# Designing a minibinder for a CHAD domain-containing protein

The target is a CHAD domain-containing protein from Actinomycetes.

Target sequence: MARRLRDAYRRVAAARLPPDEKQRVARRFVAICDLAKRDLDHAGARLDDFLAALEAGSDTPGSRNIAGCD

Starting binder sequence: MSIKDVLDVFSEEEREEIFKEFPEFKRLIEIAEKNPEEAEKLYLDIAEKVLEEAKKGKASEASMEMVMLSGALFSPRGNEITKKLILLQN

Co-folded model of the target and the binder:
Amino acid sequence: MARRLRDAYRRVAAARLPPDEKQRVARRFVAICDLAKRDLDHAGARLDDFLAALEAGSDTPGSRNIAGCD
Amino acid sequence: MSIKDVLDVFSEEEREEIFKEFPEFKRLIEIAEKNPEEAEKLYLDIAEKVLEEAKKGKASEASMEMVMLSGALFSPRGNEITKKLILLQN
């Protein structure tokens, strides 16, 4: 779990995002860190979903309102 | 998750860098399992120092990562410092 949190932190820190989005992403990441104190399985599942969403957003800049419209 | 799990994430070189930049992490590791209440207080003090040095560009990536992982271990209040570190790097 700790290695996965470090890898996710690096991706979040390196992500170039509008300030509002960066703040939202940061809040979601630290909520996963807090969950990891109580429930490693749920934190792991949430981390998987978080990383998938982060990578999908990076692949389609400017497509906020038209998901999958390429 | 334990302090050993956190330390094992870092290489020996990264740990040396962290301890040279912020020696108080050595004491935090010593008391982590012996005195959790004191460990939380020490962690928050260290995390604030790391944040202040990061604002000056004087904190290594390894040190900031240590603050993030230790916060997940010791204190929900450390999450605020982790958010600030993430926002600095945008």

Every structure and every effect on binding described here is predicted by computation, not measured.

## Lys83Leu

What happens if Lys83, in the binder's sixth helix, becomes leucine?

Result: Predicted affinity is about the same, so the starting binder remains the reference, the best design so far and the basis for the next. Both side chains lie against the target's Ala26 and Arg27, but leucine loses target Val30. Binder Ile86 meanwhile trades target Lys22 for Phe29. The positive charge appears dispensable.

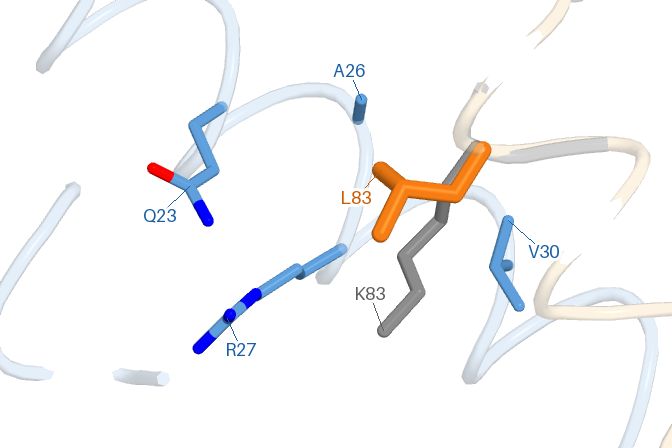
Lys83Leu, with the old side chain in gray, the new one in orange, and target Gln23, Ala26, Arg27 and Val30 in blue. In every panel, a dashed line is a polar contact in that particular model; the discussion ignores those that don't recur across predictions.

## Glu65Asp + Asn90Lys

What comes of shortening the binder's Glu65 to aspartate while turning its terminal Asn90 into lysine?

Result: The predicted effect is neutral, and neither change is kept. Aspartate preserves the salt bridges from helix 5 to target Arg6 and Arg10, while lysine gives up asparagine's hydrogen bond to the target's Leu17 backbone. Elsewhere, binder Val9 and Gln89 gain backbone hydrogen bonds, so gains and losses may cancel.

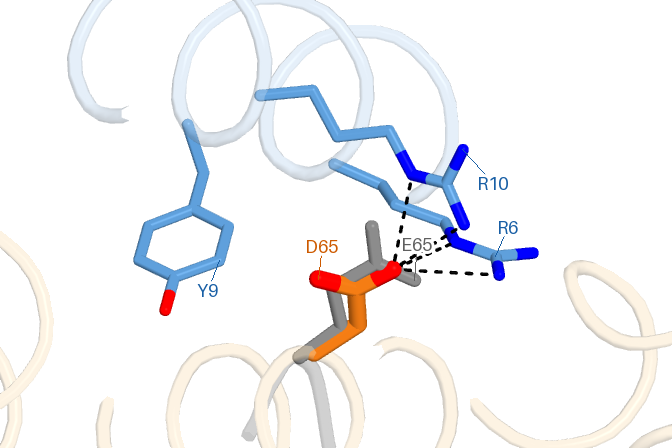
Glu65Asp beside target Arg6, Tyr9 and Arg10.

## Ile86Val

How does the binder respond when Ile86 in helix 6 is trimmed to valine?

Result: The modelled interaction holds steady, and the reference keeps isoleucine. Valine still reaches target Tyr9, Val12, Lys22 and Ala26, suggesting that a slightly smaller branched hydrophobe can cover this patch.

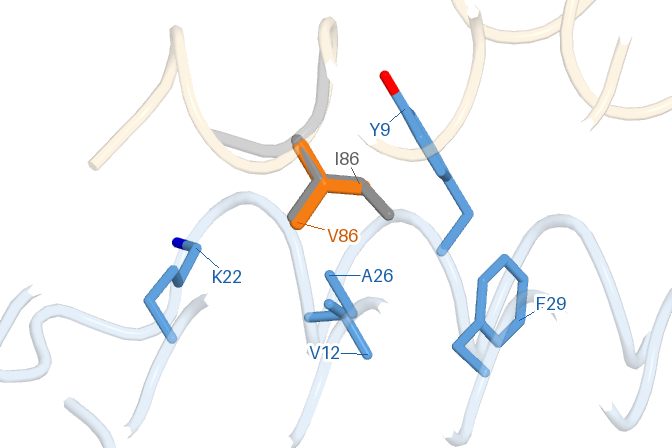
Ile86Val among target Tyr9, Val12, Lys22, Ala26 and Phe29.

## Glu37Lys

Does reversing a charge in the binder's fourth helix, with Glu37Lys, matter?

Result: Predicted affinity hardly moves, and the change is dropped. Neither side chain makes a lasting contact with the target, which probably explains why either charge is tolerated.

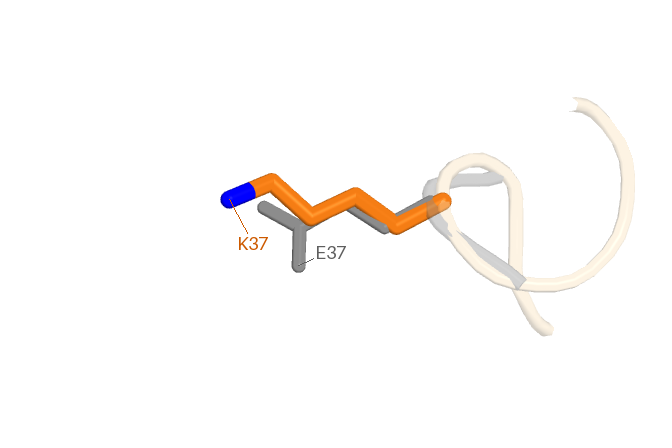
Glu37Lys, with no target residue near enough to draw.

## Phe74Ala

What if Phe74Ala removes an aromatic ring from the binder's fifth helix?

Result: The modelled interface is about as good as before, and the reference stands. Phenylalanine only grazes target Lys37, and alanine has no consistent partner. Despite its size, the ring seems to contribute little to the interface.

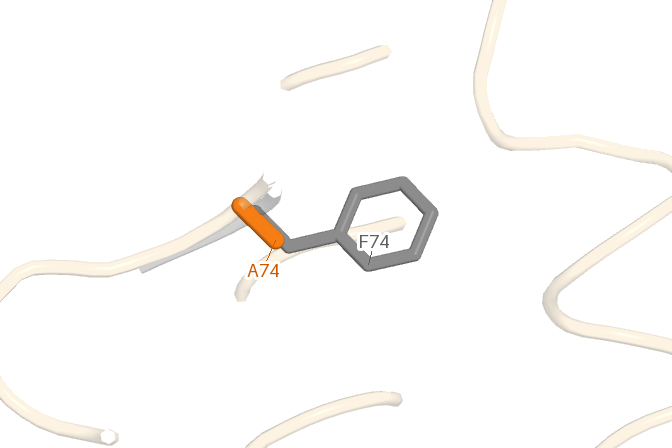
Phe74Ala, with no target residue within drawing range.

## Ser70Leu + Pro76Lys

How does the binder fare with Ser70Leu in helix 5 and Pro76Lys in the following loop?

Result: Predicted affinity rises, and this design becomes the reference. Neither serine nor leucine at position 70 steadily touches the target, and lysine, like proline, only brushes target Asp34 and Lys37. The new contacts lie elsewhere: binder Glu61 forms a salt bridge with target Arg10, and binder Ile86 meets target Phe29. The benefit may be indirect, and this design cannot tell us which change supplies it.

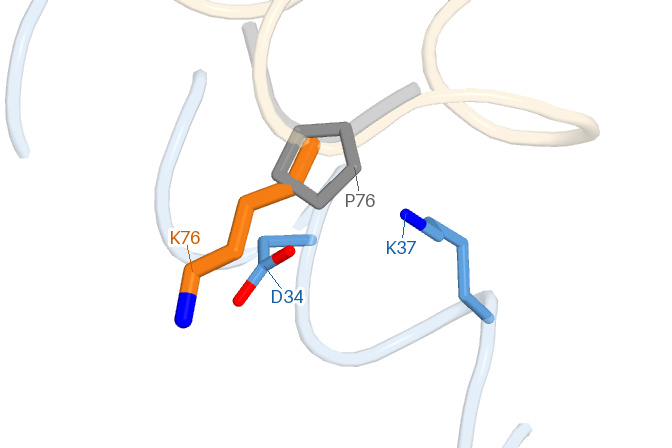
Pro76Lys near target Asp34 and Lys37.

## Thr82Ile

What follows when the binder's Thr82, in helix 6, becomes isoleucine?

Result: The modelled interface improves, and Ile82 joins the reference. Threonine touches target Tyr9 and Val30, whereas isoleucine touches just Val30. Binder Asn79 gains a hydrogen bond to target Asp34, although the contacts gained in the previous design disappear. A plausible reading is that the nonpolar Val30 prefers a hydrocarbon neighbour to one bearing a hydroxyl.

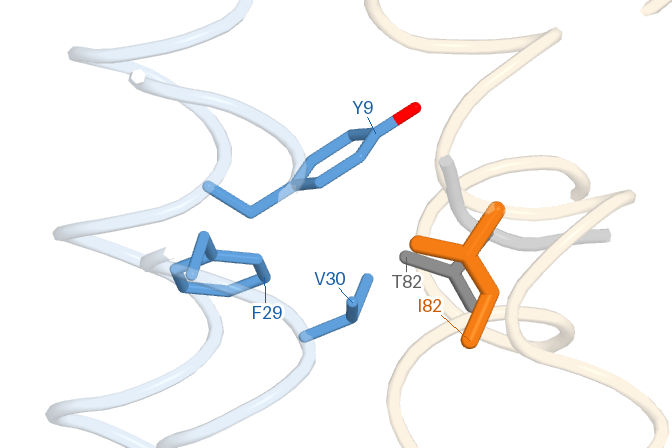
Thr82Ile with target Tyr9, Phe29 and Val30.

## Asp45Glu

Does lengthening an acidic side chain in binder helix 4, through Asp45Glu, make a difference?

Result: The predicted effect is negligible, so aspartate stays. The charge is conserved, and neither residue holds a contact with the target. Binder Leu69 loses touch with target Leu5, at no evident cost.

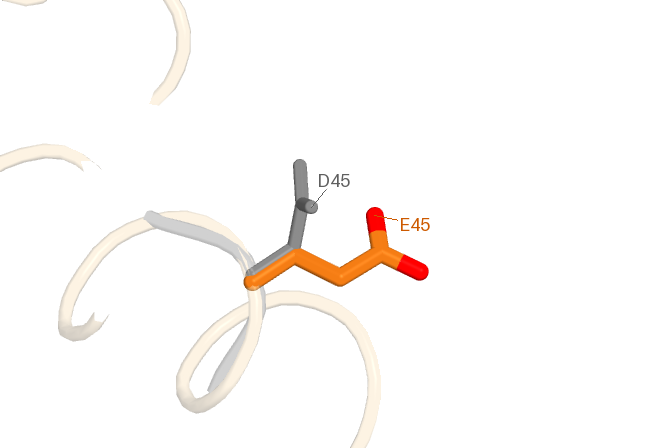
Asp45Glu, too far from the target for any of its residues to be drawn.

## Met66Phe

What does a rigid phenylalanine do in place of the flexible Met66 in binder helix 5?

Result: Predicted affinity stays level, and the change is not kept. Neither side chain engages the target steadily. Binder Leu69, Ala72 and Leu73 pick up contacts while binder Met1 leaves the target's N-terminal end, perhaps an even exchange.

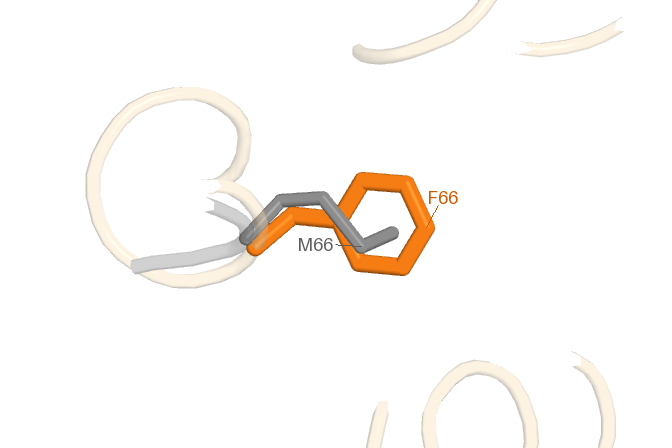
Met66Phe, with no target residue close enough to show.

## Ala72Tyr

Suppose the small Ala72 in binder helix 5 becomes tyrosine: what should we expect?

Result: The modelled interaction gets weaker, and alanine is retained. Alanine rests against target Cys33; tyrosine also reaches Leu5, Ala36 and Lys37, with a backbone hydrogen bond to the last. However, binder Met1 and Met68 both lose target Leu5. The ring may win its contacts by displacing its neighbours, so touching more of the target need not mean fitting it better.

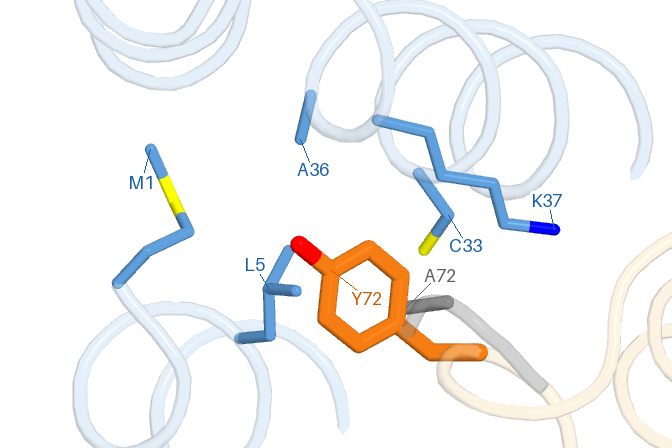
Ala72Tyr amid target Met1, Leu5, Cys33, Ala36 and Lys37.

## Leu85Asp

What is the effect of placing a carboxylate in binder helix 6 with Leu85Asp?

Result: Predicted affinity falls, and the reference keeps leucine. Where leucine merely skims target Tyr9, aspartate makes a hydrogen bond to it, but binder Gln89 loses its own bond to that tyrosine. The swap probably does not repay the cost of stripping water from a charge, and aspartate also suits a helix less well.

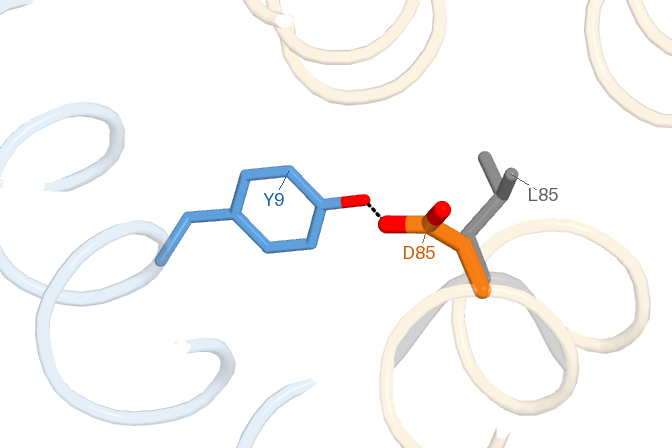
Leu85Asp next to target Tyr9.

## Leu69Tyr

How does tyrosine compare with leucine at position 69 of binder helix 5?

Result: The modelled interface deteriorates sharply, and the change is discarded. Leucine nestles against target Ala2 and Leu5. Tyrosine keeps Ala2 and hydrogen-bonds to its backbone, but loses Leu5, as does binder Met68. The larger, more polar ring seems to disrupt hydrophobic packing that the new bond cannot replace.

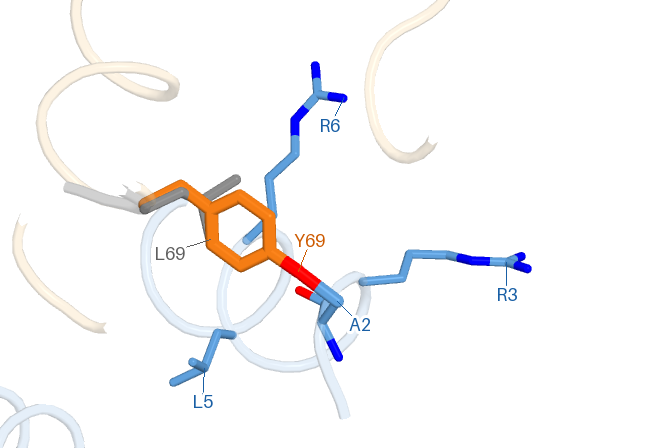
Leu69Tyr alongside target Ala2, Arg3, Leu5 and Arg6.

## Lys76Pro

With binder Leu70 and Ile82 in place, what happens if the loop's Lys76 returns to proline?

Result: The change is predicted to stabilize the complex, giving a new reference. Lysine lies against target Lys37, which proline hardly reaches. Binder Ala72 gains a backbone hydrogen bond to that residue, and binder Leu69 and Leu73 gain target Arg6 and Ala2 respectively, while binder Met1 disengages. Proline may help by stiffening the loop or relieving repulsion between the lysines. This hints that Ser70Leu drives the earlier paired gain, though it is never tested alone.

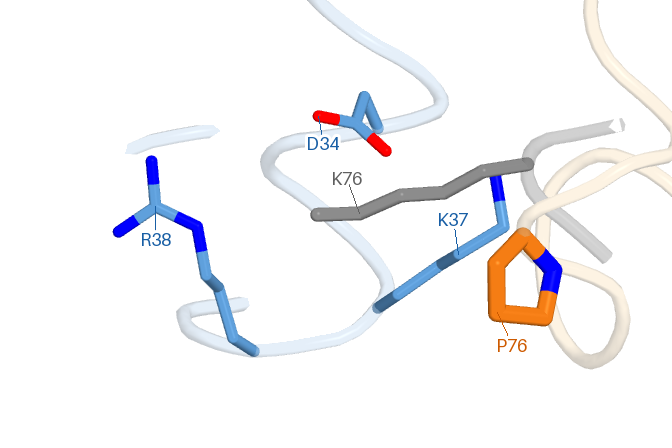
Lys76Pro near target Asp34, Lys37 and Arg38.

## Ala72Glu

What if the binder's Ala72 becomes a negatively charged glutamate?

Result: Predicted affinity falls steeply, so alanine stays. Glutamate keeps target Cys33 and touches Leu5 and Lys37, but forms no salt bridge and loses the backbone hydrogen bond to Lys37. Binder Leu69 and Leu73 also shed contacts. Together with the tyrosine design, this suggests a cramped site, where a charge beside nonpolar residues adds a further penalty.

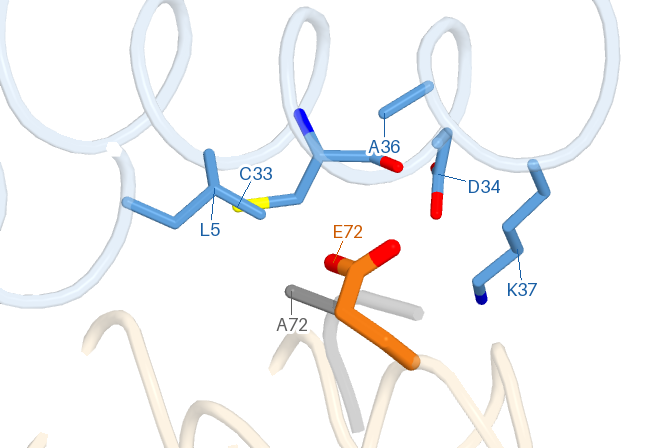
Ala72Glu among target Leu5, Cys33, Asp34, Ala36 and Lys37.

## Ile86Leu

Does moving the side chain's branch point, with Ile86Leu in the binder, alter anything?

Result: The modelled interaction is essentially unchanged, and isoleucine remains. Leucine retains target Tyr9, Val12, Ala26 and Phe29, exchanging Lys22 for Ala13. Since valine is also tolerated, aliphatic character seems to count for more here than exact shape.

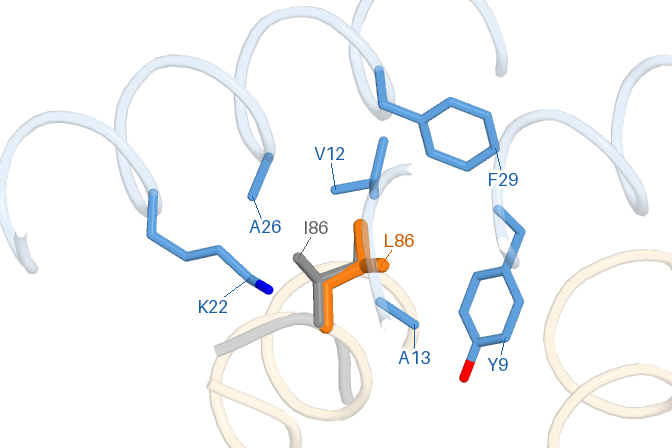
Ile86Leu with target Tyr9, Val12, Ala13, Lys22, Ala26 and Phe29.

## Leu73Ala

Where does shrinking Leu73 to alanine, in binder helix 5, leave the design?

Result: The predicted effect is negative, and the reference holds. Leucine covers target Ala2 and Leu5, whereas alanine only grazes Lys37. Hydrogen bonds from binder Ala72 and Asn79 to target Lys37 and Asp34 also vanish. Binder Met1 returns to the vacated patch but apparently cannot compensate.

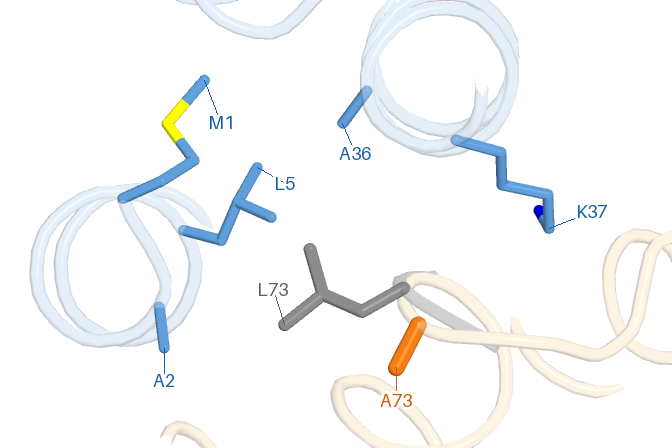
Leu73Ala with target Met1, Ala2, Leu5, Ala36 and Lys37.

## Leu87Arg

How does arginine serve in place of Leu87 in binder helix 6?

Result: It is predicted to destabilize the complex and is not adopted. Leucine lies along target Lys22 and Gln23; arginine keeps only Gln23, possibly because the lysine repels it. Farther away, binder Leu69, Ala72 and Leu73 lose contacts too, so the cost may not be purely local.

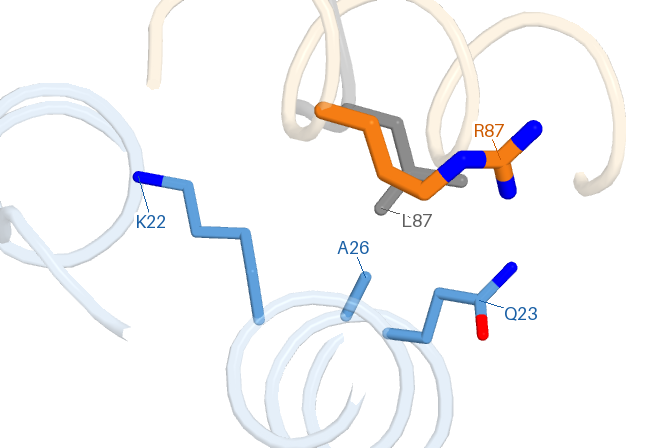
Leu87Arg beside target Lys22, Gln23 and Ala26.

## Ser70Leu + Thr82Ile: what the predictions favor

The best design overall carries Ser70Leu + Thr82Ile, with the original proline restored at position 76. Its predicted affinity is far above that of the starting binder, and its interface is modelled with confidence.

Final binder sequence: MSIKDVLDVFSEEEREEIFKEFPEFKRLIEIAEKNPEEAEKLYLDIAEKVLEEAKKGKASEASMEMVMLLGALFSPRGNEIIKKLILLQN

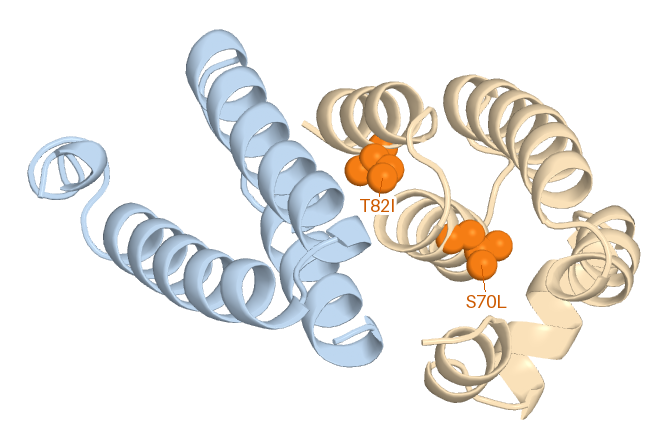
The final complex, with the target in pale blue, the binder in pale orange, and the changed side chains Leu70 and Ile82 as orange spheres.

The predictions favor a largely hydrophobic face on binder helices 5 and 6. Leucines at 69 and 73 cover target Ala2 and Leu5, binder Met68 meets target Tyr9 and Phe29, and a small alanine at 72 fits against target Cys33. Isoleucine is preferred over threonine at 82, beside target Phe29 and Val30, while position 86 accepts isoleucine, valine or leucine. Binder Leu70 and Pro76 are favored too, though their own contacts do not explain why.

Polar contacts surround this face in the model. Binder Glu14 and Glu65 pair with target Arg6 and Arg10, and hydrogen bonds link binder Asn79 to target Asp34 and Lys37, binder Gln89 to target Tyr9, and binder Asn90 to the target's Leu17 backbone.

On the binder, the predictions argue against tyrosine at 69, bulk or negative charge at 72, truncation at 73, aspartate at 85 and arginine at 87. They favor preserving the snug nonpolar fit over adding a hydrogen bond that disturbs it.